Mutating a nanobody against a sortilin N-terminal domain-containing protein

A tryptophan in a loop is the landmark of this site on a sortilin N-terminal domain-containing protein from a Chloroflexota bacterium. It shares the surface with a phenylalanine and several valines and alanines on the strands, making a largely hydrophobic patch. All structures and effects on binding described here came from computational prediction, and none was measured.

Target sequence, possibly one domain of the protein: MNVVVVDPRNPKNVFAAGIAGVFRSNDAGLNWESKSNGLENAAIVALAQNPTKPDTLFASTENGKIFRSDDGAQSWQFVSAGETK

Starting nanobody: EVQLVESGGGLVRAGGSLRLSCAASLRSSSIIITAMGWFRQDPGKEREFVAAINWLTGDTSYPDSVKGRFTISKDNARNAVYLQMNNLKPEDTAVYYCAVRIFDLLKPEVLDYWGQGTQVTVSS

Backbone model:
């Protein structure tokens, strides 16, 4: 249940996400840094990068919550809850 | 966490071709493959880099000793890498090892795993 997003304008910039949060590599996967500041302790099930604003990302959790980053995943802000039961 | 299975080695005359295959079996759902490649080793010598492909970008790398003769490719669906070796020379005789680099998101950690090796012998 891992998500990988490769920045189309800079393929060395890669995000990976899953049970332990979001990680970023700026060297095409050789090294990784945790980028989960502001995320809740829940598995990430989807990750999307705005193709025209690559520092803007959205992450959704297994609990149906959506978070947004405007600083390349350095920090995350809660923006909505999905419809869940 | 990762097992590698190599195949395709053997005996070939100089000028001939061989194709090596390597498939990775991932035993954990927290792992992504970031690169795969091939190394080779003569008896009594250090392991020599032969070819690599970045799984995320698709970029390939070769040393001058094989550039233009060897081609690495991948199959994402099978987690497999292939090495097409053309115009083989006696100097290419070695045990060829498949290697994989992974990132384990849960640890988190970058790790390398190696295959058991397959013998390539090039007779003159």
């Amino acid at each position: 249940m891992n998500v990988v997003v490769v920045d189309p304008r800079n393929p060395k910039n890669v995000f990976a996400a899953g049970i332990a949060g979001v990680f970023r590599s700026n060297d095409a996967g050789l090294n990784w840094e945790s980028k989960s500041n502001g995320l809740e302790n829940a598995a990430i099930v989807a990750l999307a990068q705005n193709p025209t604003k690559p520092d803007t990302l959205f992450a959704s959790t297994e609990n149906g919550k959506i978070f947004r980053s405007d600083d390349g995943a350095q920090s995350w802000q809660f923006v909505s809850a999905g419809e869940t039961k | 966490e990762v097992q590698l299975v190599e195949s395709g080695g053997g005996l070939v005359r100089a000028g001939g071709s061989l194709r090596l295959s390597c498939a990775a079996s991932l035993r954990s759902s927290s792992i992504i493959i970031t690169a795969m490649g091939w190394f080779r080793q003569d008896p009594g010598k250090e392991r020599e880099f032969v070819a690599a492909i970045n799984w995320l970008t698709g970029d390939t790398s070769y040393p001058d000793s094989v550039k233009g003769r060897f081609t690495i490719s991948k199959d994402n669906a099978r987690n497999a890498v292939y090495l097409q070796m053309n115009n083989l020379k006696p100097e290419d005789t070695a045990v060829y090892y498949c290697a994989v680099r992974i990132f384990d998101l849960l640890k988190p950690e970058v790790l390398d795993y190696w295959g058991q090796g397959t013998q390539v012998t090039v007779s003159s």

Residues are numbered sequentially along each chain, without an antibody numbering scheme. In the starting model, the binder's I32 (CDR1), L56 (CDR2) and F103 (CDR3) converged on that tryptophan, the target's W32. The binder's L106 lay against the target's I19. Every mutation below was made in the binder, on the best design so far.

1. I31L+F103L changed two loops. The backbone of I31 had hydrogen-bonded to the target's N2, while F103 rested on the target's F23 and W32. The pair rendered the binder far less potent in the prediction. No reliable binding pose emerged. Leucine may have been a poor substitute for a flat ring against two aromatics, but the mutations were not separated.

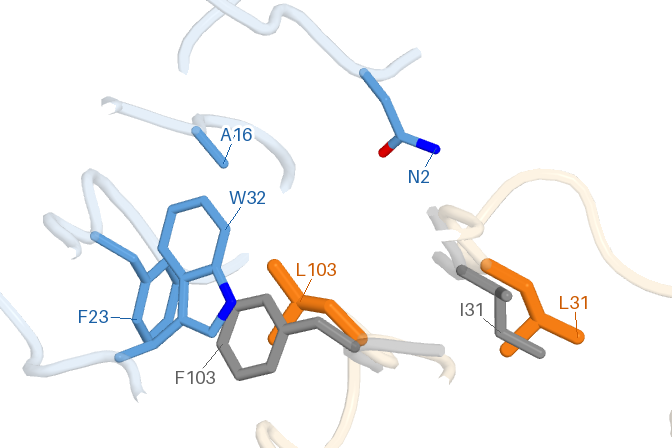
I31L+F103L near the target's N2, A16, F23 and W32, with old side chains in gray, new ones in orange and target residues in blue. Throughout, dashed lines are the polar contacts of just the one model drawn; the text counts only contacts that most of the models share.

2. T57I+F103M replaced a CDR2 threonine lying against the target's P11, along with the ring on the target's F23 and W32. In a word, the prediction was worse. M103 kept both aromatic partners and I57 added the target's A28, but contacts moved elsewhere. The binder's T34 and R101 picked up the target's G29 and L30, respectively, while its I31, I32 and L105 lost the target's N2, W32 and A17. The binder seemed to have settled less favorably.

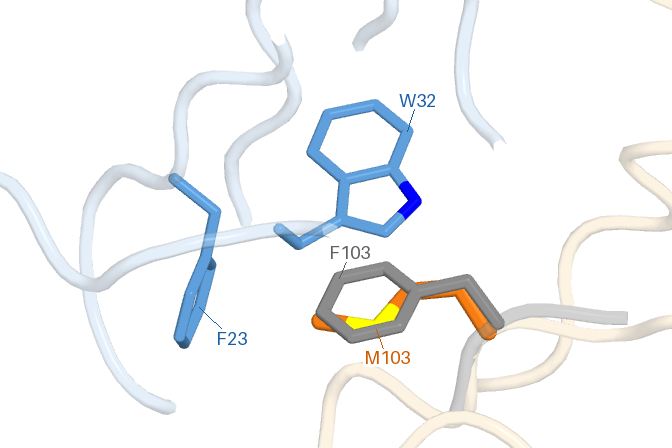
F103M beside the target's F23 and W32.

3. S30P+I31P put consecutive prolines into CDR1, where S30 had grazed the target's N2 and I31 had bonded to it through the backbone. Introducing them was predicted to lower binding sharply. P30 took over a backbone bond to N2 and some contacts formed elsewhere, but P31 made no lasting contact, the binder's S29 lost its bond to N2, and its I32 left the target's N2 and W32. Proline restricts the backbone and has no amide hydrogen, so the pair probably distorted the loop.

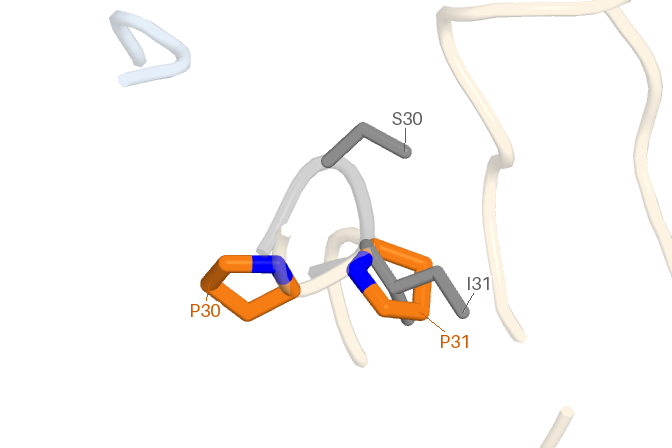
S30P+I31P, with the old binder superimposed on the new pose and no target residue near enough to draw.

4. T34F enlarged a CDR1 residue that had only brushed the target's G29 and W32. Modelling suggested much poorer binding. The binder could not be placed with confidence, perhaps because this light contact left too little room for a ring.

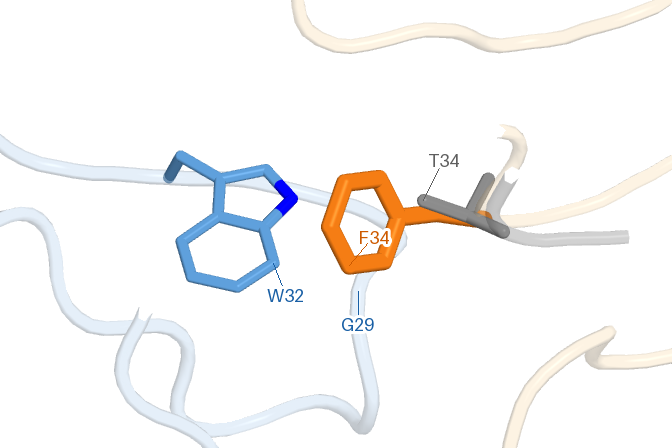
T34F next to the target's G29 and W32.

5. T57M+F103M put methionines in place of the threonine on the target's P11 and the phenylalanine on its F23 and W32. The predicted interaction lost a great deal of strength against the best design so far. There was no dependable pose. Since M103 had retained one in round 2, methionine appeared less suitable than isoleucine at 57, at least in this pairing.

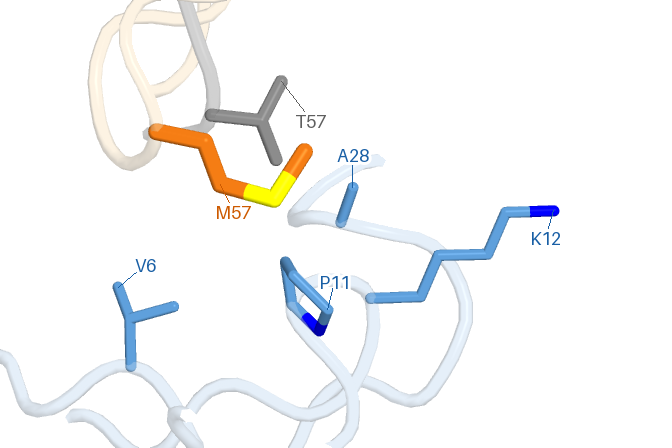
T57M among the target's V6, P11, K12 and A28.

6. L56M+L105P altered two leucines, L56 on the target's V14 and W32, and L105 in CDR3 on its A16, A17 and F23. The modelled complex was likely much looser than with the best design so far. No convincing pose remained. Proline could have bent CDR3 and withdrawn a side chain from the strands, though M56 may have contributed.

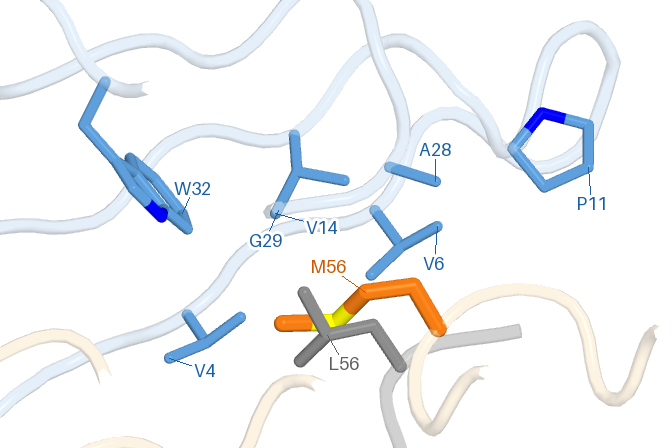
L56M with the target's V6, V14, A28 and W32.

7. S30N+L105M changed the serine grazing the target's N2 and the leucine on its A16, A17 and F23. The pair rendered the binder more potent in the prediction, and both were carried forward. M105 kept leucine's partners and also reached the target's N2, N30 brushed its I19, and the binder's S29 gained a hydrogen bond to the target's M1 backbone. A flexible methionine may fit well over small alanines, but neither mutation could be credited alone.

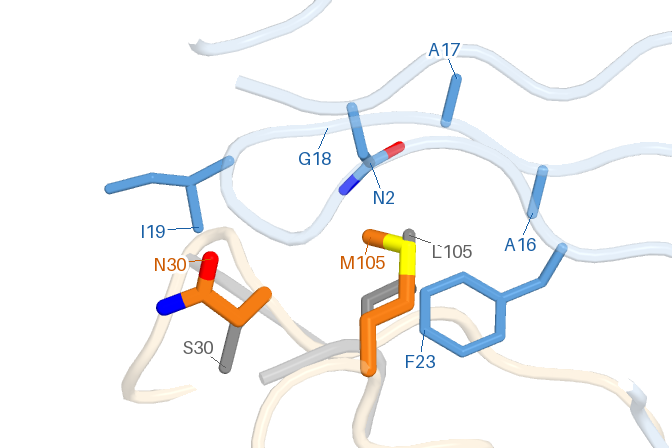
S30N+L105M by the target's N2, A16, A17, I19 and F23.

8. L56I moved the branch point of the side chain lying on the target's V14 and W32. The one-word prediction was worse. I56 retained V14 but lost W32, suggesting that branching close to the backbone put the tryptophan out of reach. Hydrophobicity alone was apparently not enough.

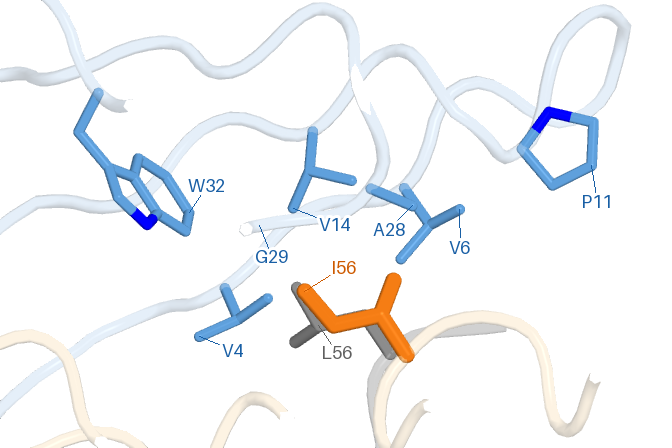
L56I near the target's V14 and W32.

9. I31R+P108A replaced an isoleucine that by now only skimmed the target's N2 and a CDR3 proline seated on its F23. Introducing them was expected to lower binding. R31 remained marginal, and A108 made only glancing contact with F23. Proline stacks well on aromatic faces and stiffens loops, so its removal was the likelier cause.

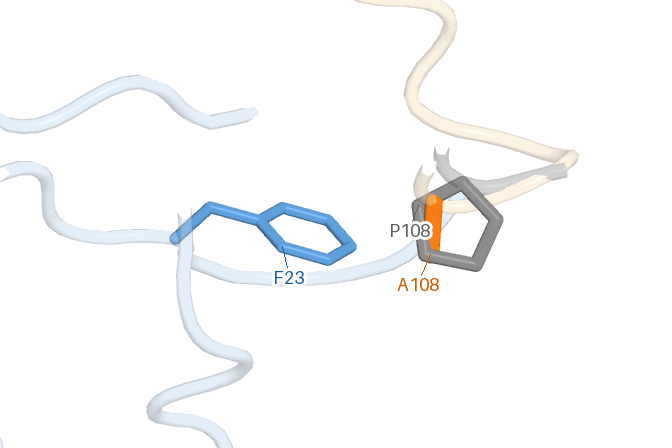
P108A beside the target's F23.

10. N54L+V110F changed a CDR2 asparagine hydrogen-bonded to the target's A28 backbone and a CDR3 valine just touching its G29, L30 and W32. Modelling suggested far poorer binding. No trustworthy pose was found. Leucine's side chain cannot make that bond and the ring may have crowded the target's loop; either could have been responsible.

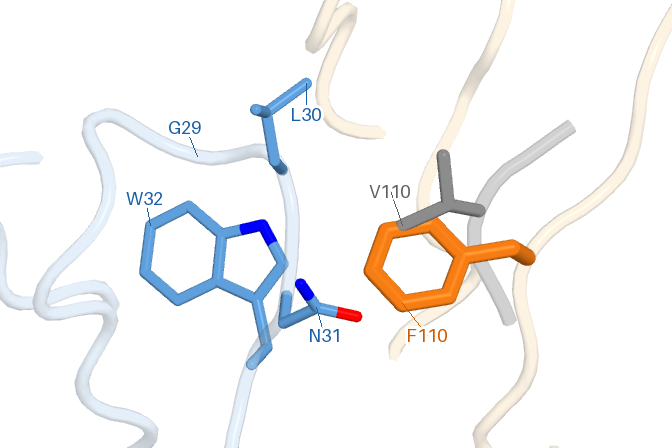
V110F by the target's G29, L30, N31 and W32.

11. F103Y added a hydroxyl to the ring on the target's F23 and W32. The computed interaction lost much of its strength. Y103 still met both aromatics, but the binder's P108 came away from F23. The hydroxyl may have been awkward to accommodate, although the contacts only partly explained so large a drop.

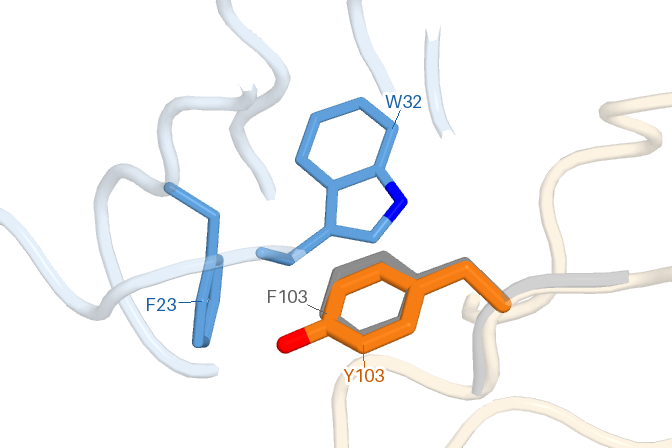
F103Y against the target's F23 and W32.

12. S29Q lengthened a CDR1 residue that lay against the target's M1, hydrogen-bonded to its backbone, and used its own backbone to bond to the target's N2. The predicted complex was likely no different in tightness, and serine stayed. Q29 reproduced all those contacts, so either polar side chain seemed to serve.

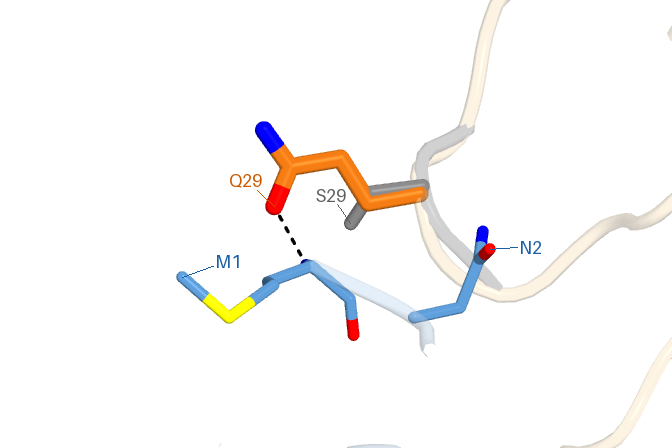
S29Q next to the target's M1 and N2.

13. N30E put an acid where asparagine had brushed the target's I19. It rendered the binder more potent in the model and joined the best design so far. E30 lay against I19 and hydrogen-bonded to the backbones of the target's M1 and I19, while the binder's T34 settled onto the target's W32. The longer side chain probably let its carboxylate reach backbone nitrogens that asparagine had missed.

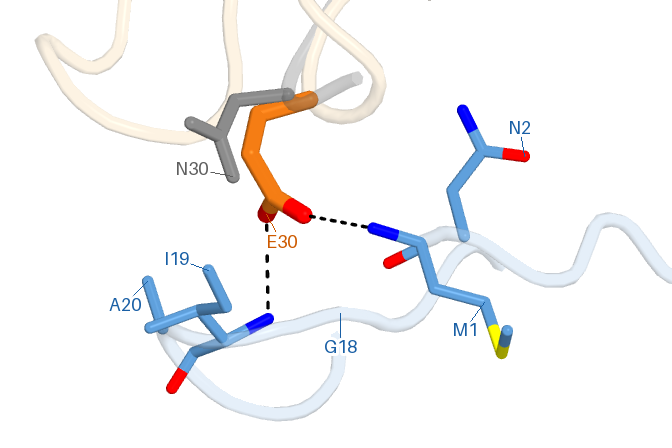
N30E among the target's M1, N2, G18, I19 and A20.

14. I31R, this time alone, replaced the isoleucine skimming the target's N2. Summed up in a word, the prediction was neutral, and isoleucine stayed. R31 held no persistent contact with the target. This tolerance pointed further toward P108A as the problem in round 9, although the background had since changed.

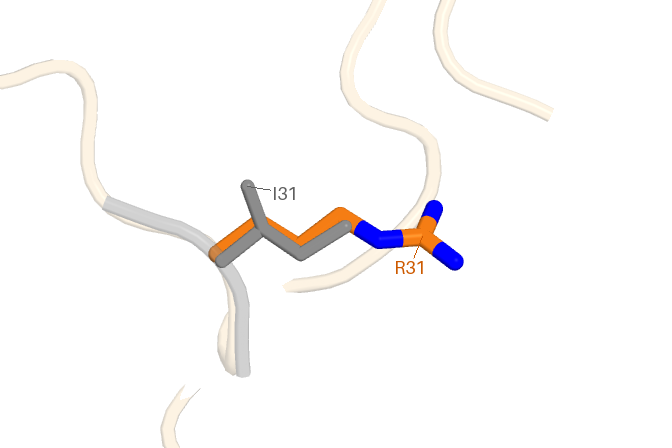
I31R, with no target residue close enough to be shown.

15. R101Y exchanged a CDR3 arginine in light contact with the target's L30. Introducing it was predicted to reduce binding severely. Y101 had no stable target contact, and the binder's T34 lost the target's W32. These small changes did not account for the result; the arginine may have supported the binder's own loops.

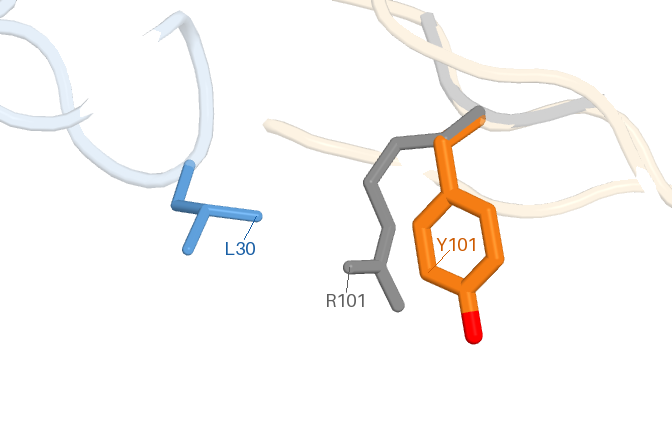
R101Y near the target's L30.

16. F103Q put an amide in place of the ring on the target's F23 and W32. The calculation suggested far poorer binding. No credible pose survived. Taken with tyrosine, this implied that the aromatic pair favored a wholly nonpolar partner.

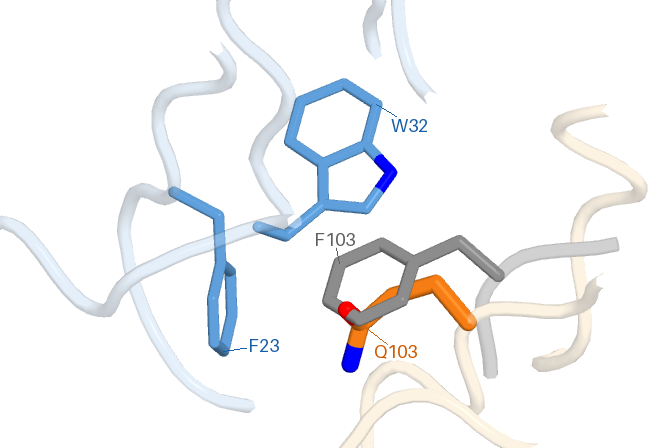
F103Q beside the target's F23 and W32.

17. L56F+G58N changed the leucine on the target's V14 and W32 and a CDR2 glycine with no regular target contact. The predicted interaction gained strength, and both mutations were kept. F56 retained V14 and W32 and extended to the target's V6, A28 and G29, whereas N58 stayed clear of the target. The binder's E30 and T57 added the target's G18 and K12, respectively, though its T34 left W32. The ring probably filled this hydrophobic patch better, but an effect of N58 on the loop could not be excluded.

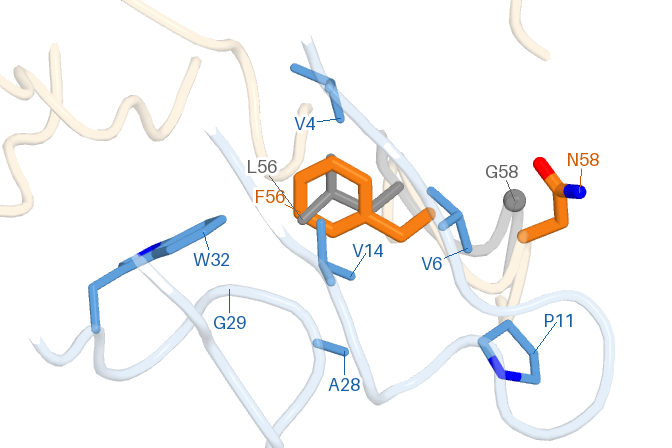
L56F+G58N with the target's V6, V14, A28, G29 and W32.

18. A35P+M105L replaced a CDR1 alanine that had no steady partner on the target and the methionine on the target's A16, A17 and F23. The modelled complex was likely far looser. P35 reached the target's L30, and L105 touched its N2, A16 and F23 but missed A17. The binder's E30 and I32 lost the target's G18 and A16, respectively. Leucine had been workable in the starting design, so proline disturbing CDR1 was a plausible but unproven cause.

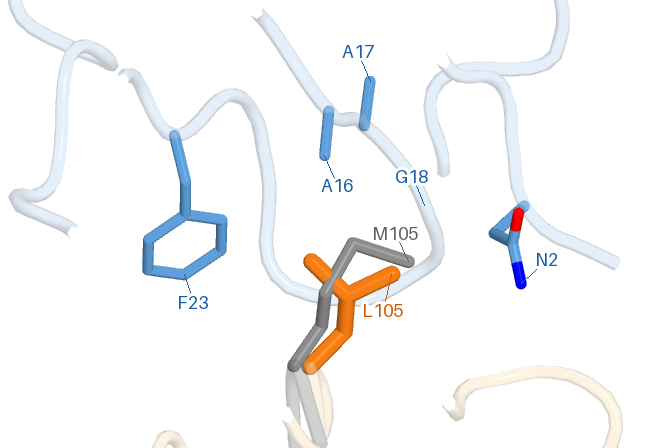
M105L by the target's N2, A16, A17, G18 and F23.

19. I32S+N54Y changed the isoleucine then resting on the target's V4 and A16 and the asparagine bonded to its A28 backbone. The pair rendered the binder much less potent in the prediction. S32 traded its packing for a hydrogen bond to the target's N2, Y54 made no lasting contact, and the binder's E30 lost the target's G18. New contacts from the binder's S29, F56 and M105 apparently could not offset losing both a hydrophobic anchor and the bond to A28.

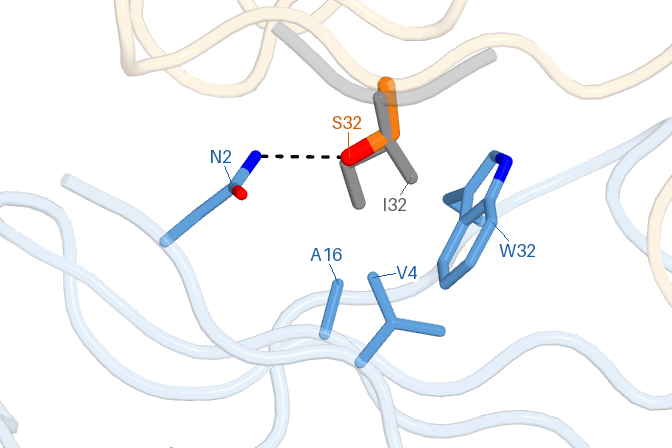
I32S near the target's N2, V4, A16 and W32.

The best design overall came from round 17 and differed from the start by S30E+L56F+G58N+L105M. It was predicted to bind far better than the starting nanobody, with a confidently modelled interface.

Final sequence: EVQLVESGGGLVRAGGSLRLSCAASLRSSEIIITAMGWFRQDPGKEREFVAAINWFTNDTSYPDSVKGRFTISKDNARNAVYLQMNNLKPEDTAVYYCAVRIFDMLKPEVLDYWGQGTQVTVSS

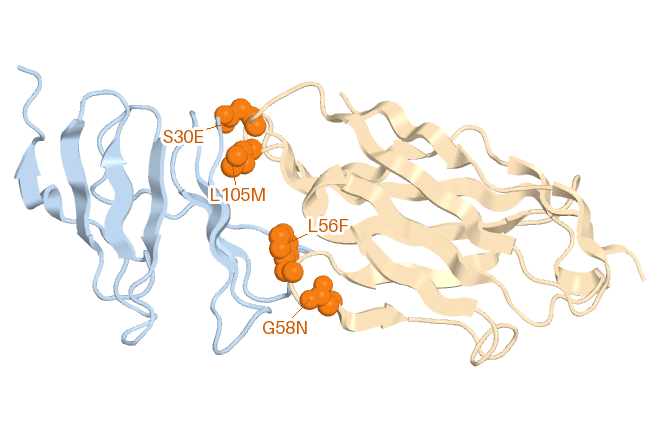
The whole final complex, with the target in pale blue, the binder in pale orange and side chains that differ from the start as orange spheres.

For this target, the predictions favored a hydrophobic center built on two binder phenylalanines, F103 against the target's F23 and W32, and F56 across its V6, V14, A28, G29 and W32. Around them they favored nonpolar side chains, with methionine at 105 over the target's A16, A17 and F23, isoleucine at 32 on its V4 and A16, leucine at 106 on its I19, and proline at 108 on its F23. The favored polar anchors met the target's backbone, glutamate at 30 bonding to I19 and asparagine at 54 to A28. Small threonines at 34 and 57 completed the interface, the first on the target's G29 and the second on its P11 and K12.

The binder's positions 29 and 31 tolerated glutamine and arginine, respectively. The predictions argued against polar groups at 103, isoleucine at 56, a bulky ring at 34 and tyrosine for R101. They also disfavored designs that added prolines to the loops or replaced I32, N54 or P108, although those mutations were only seen in combination with others.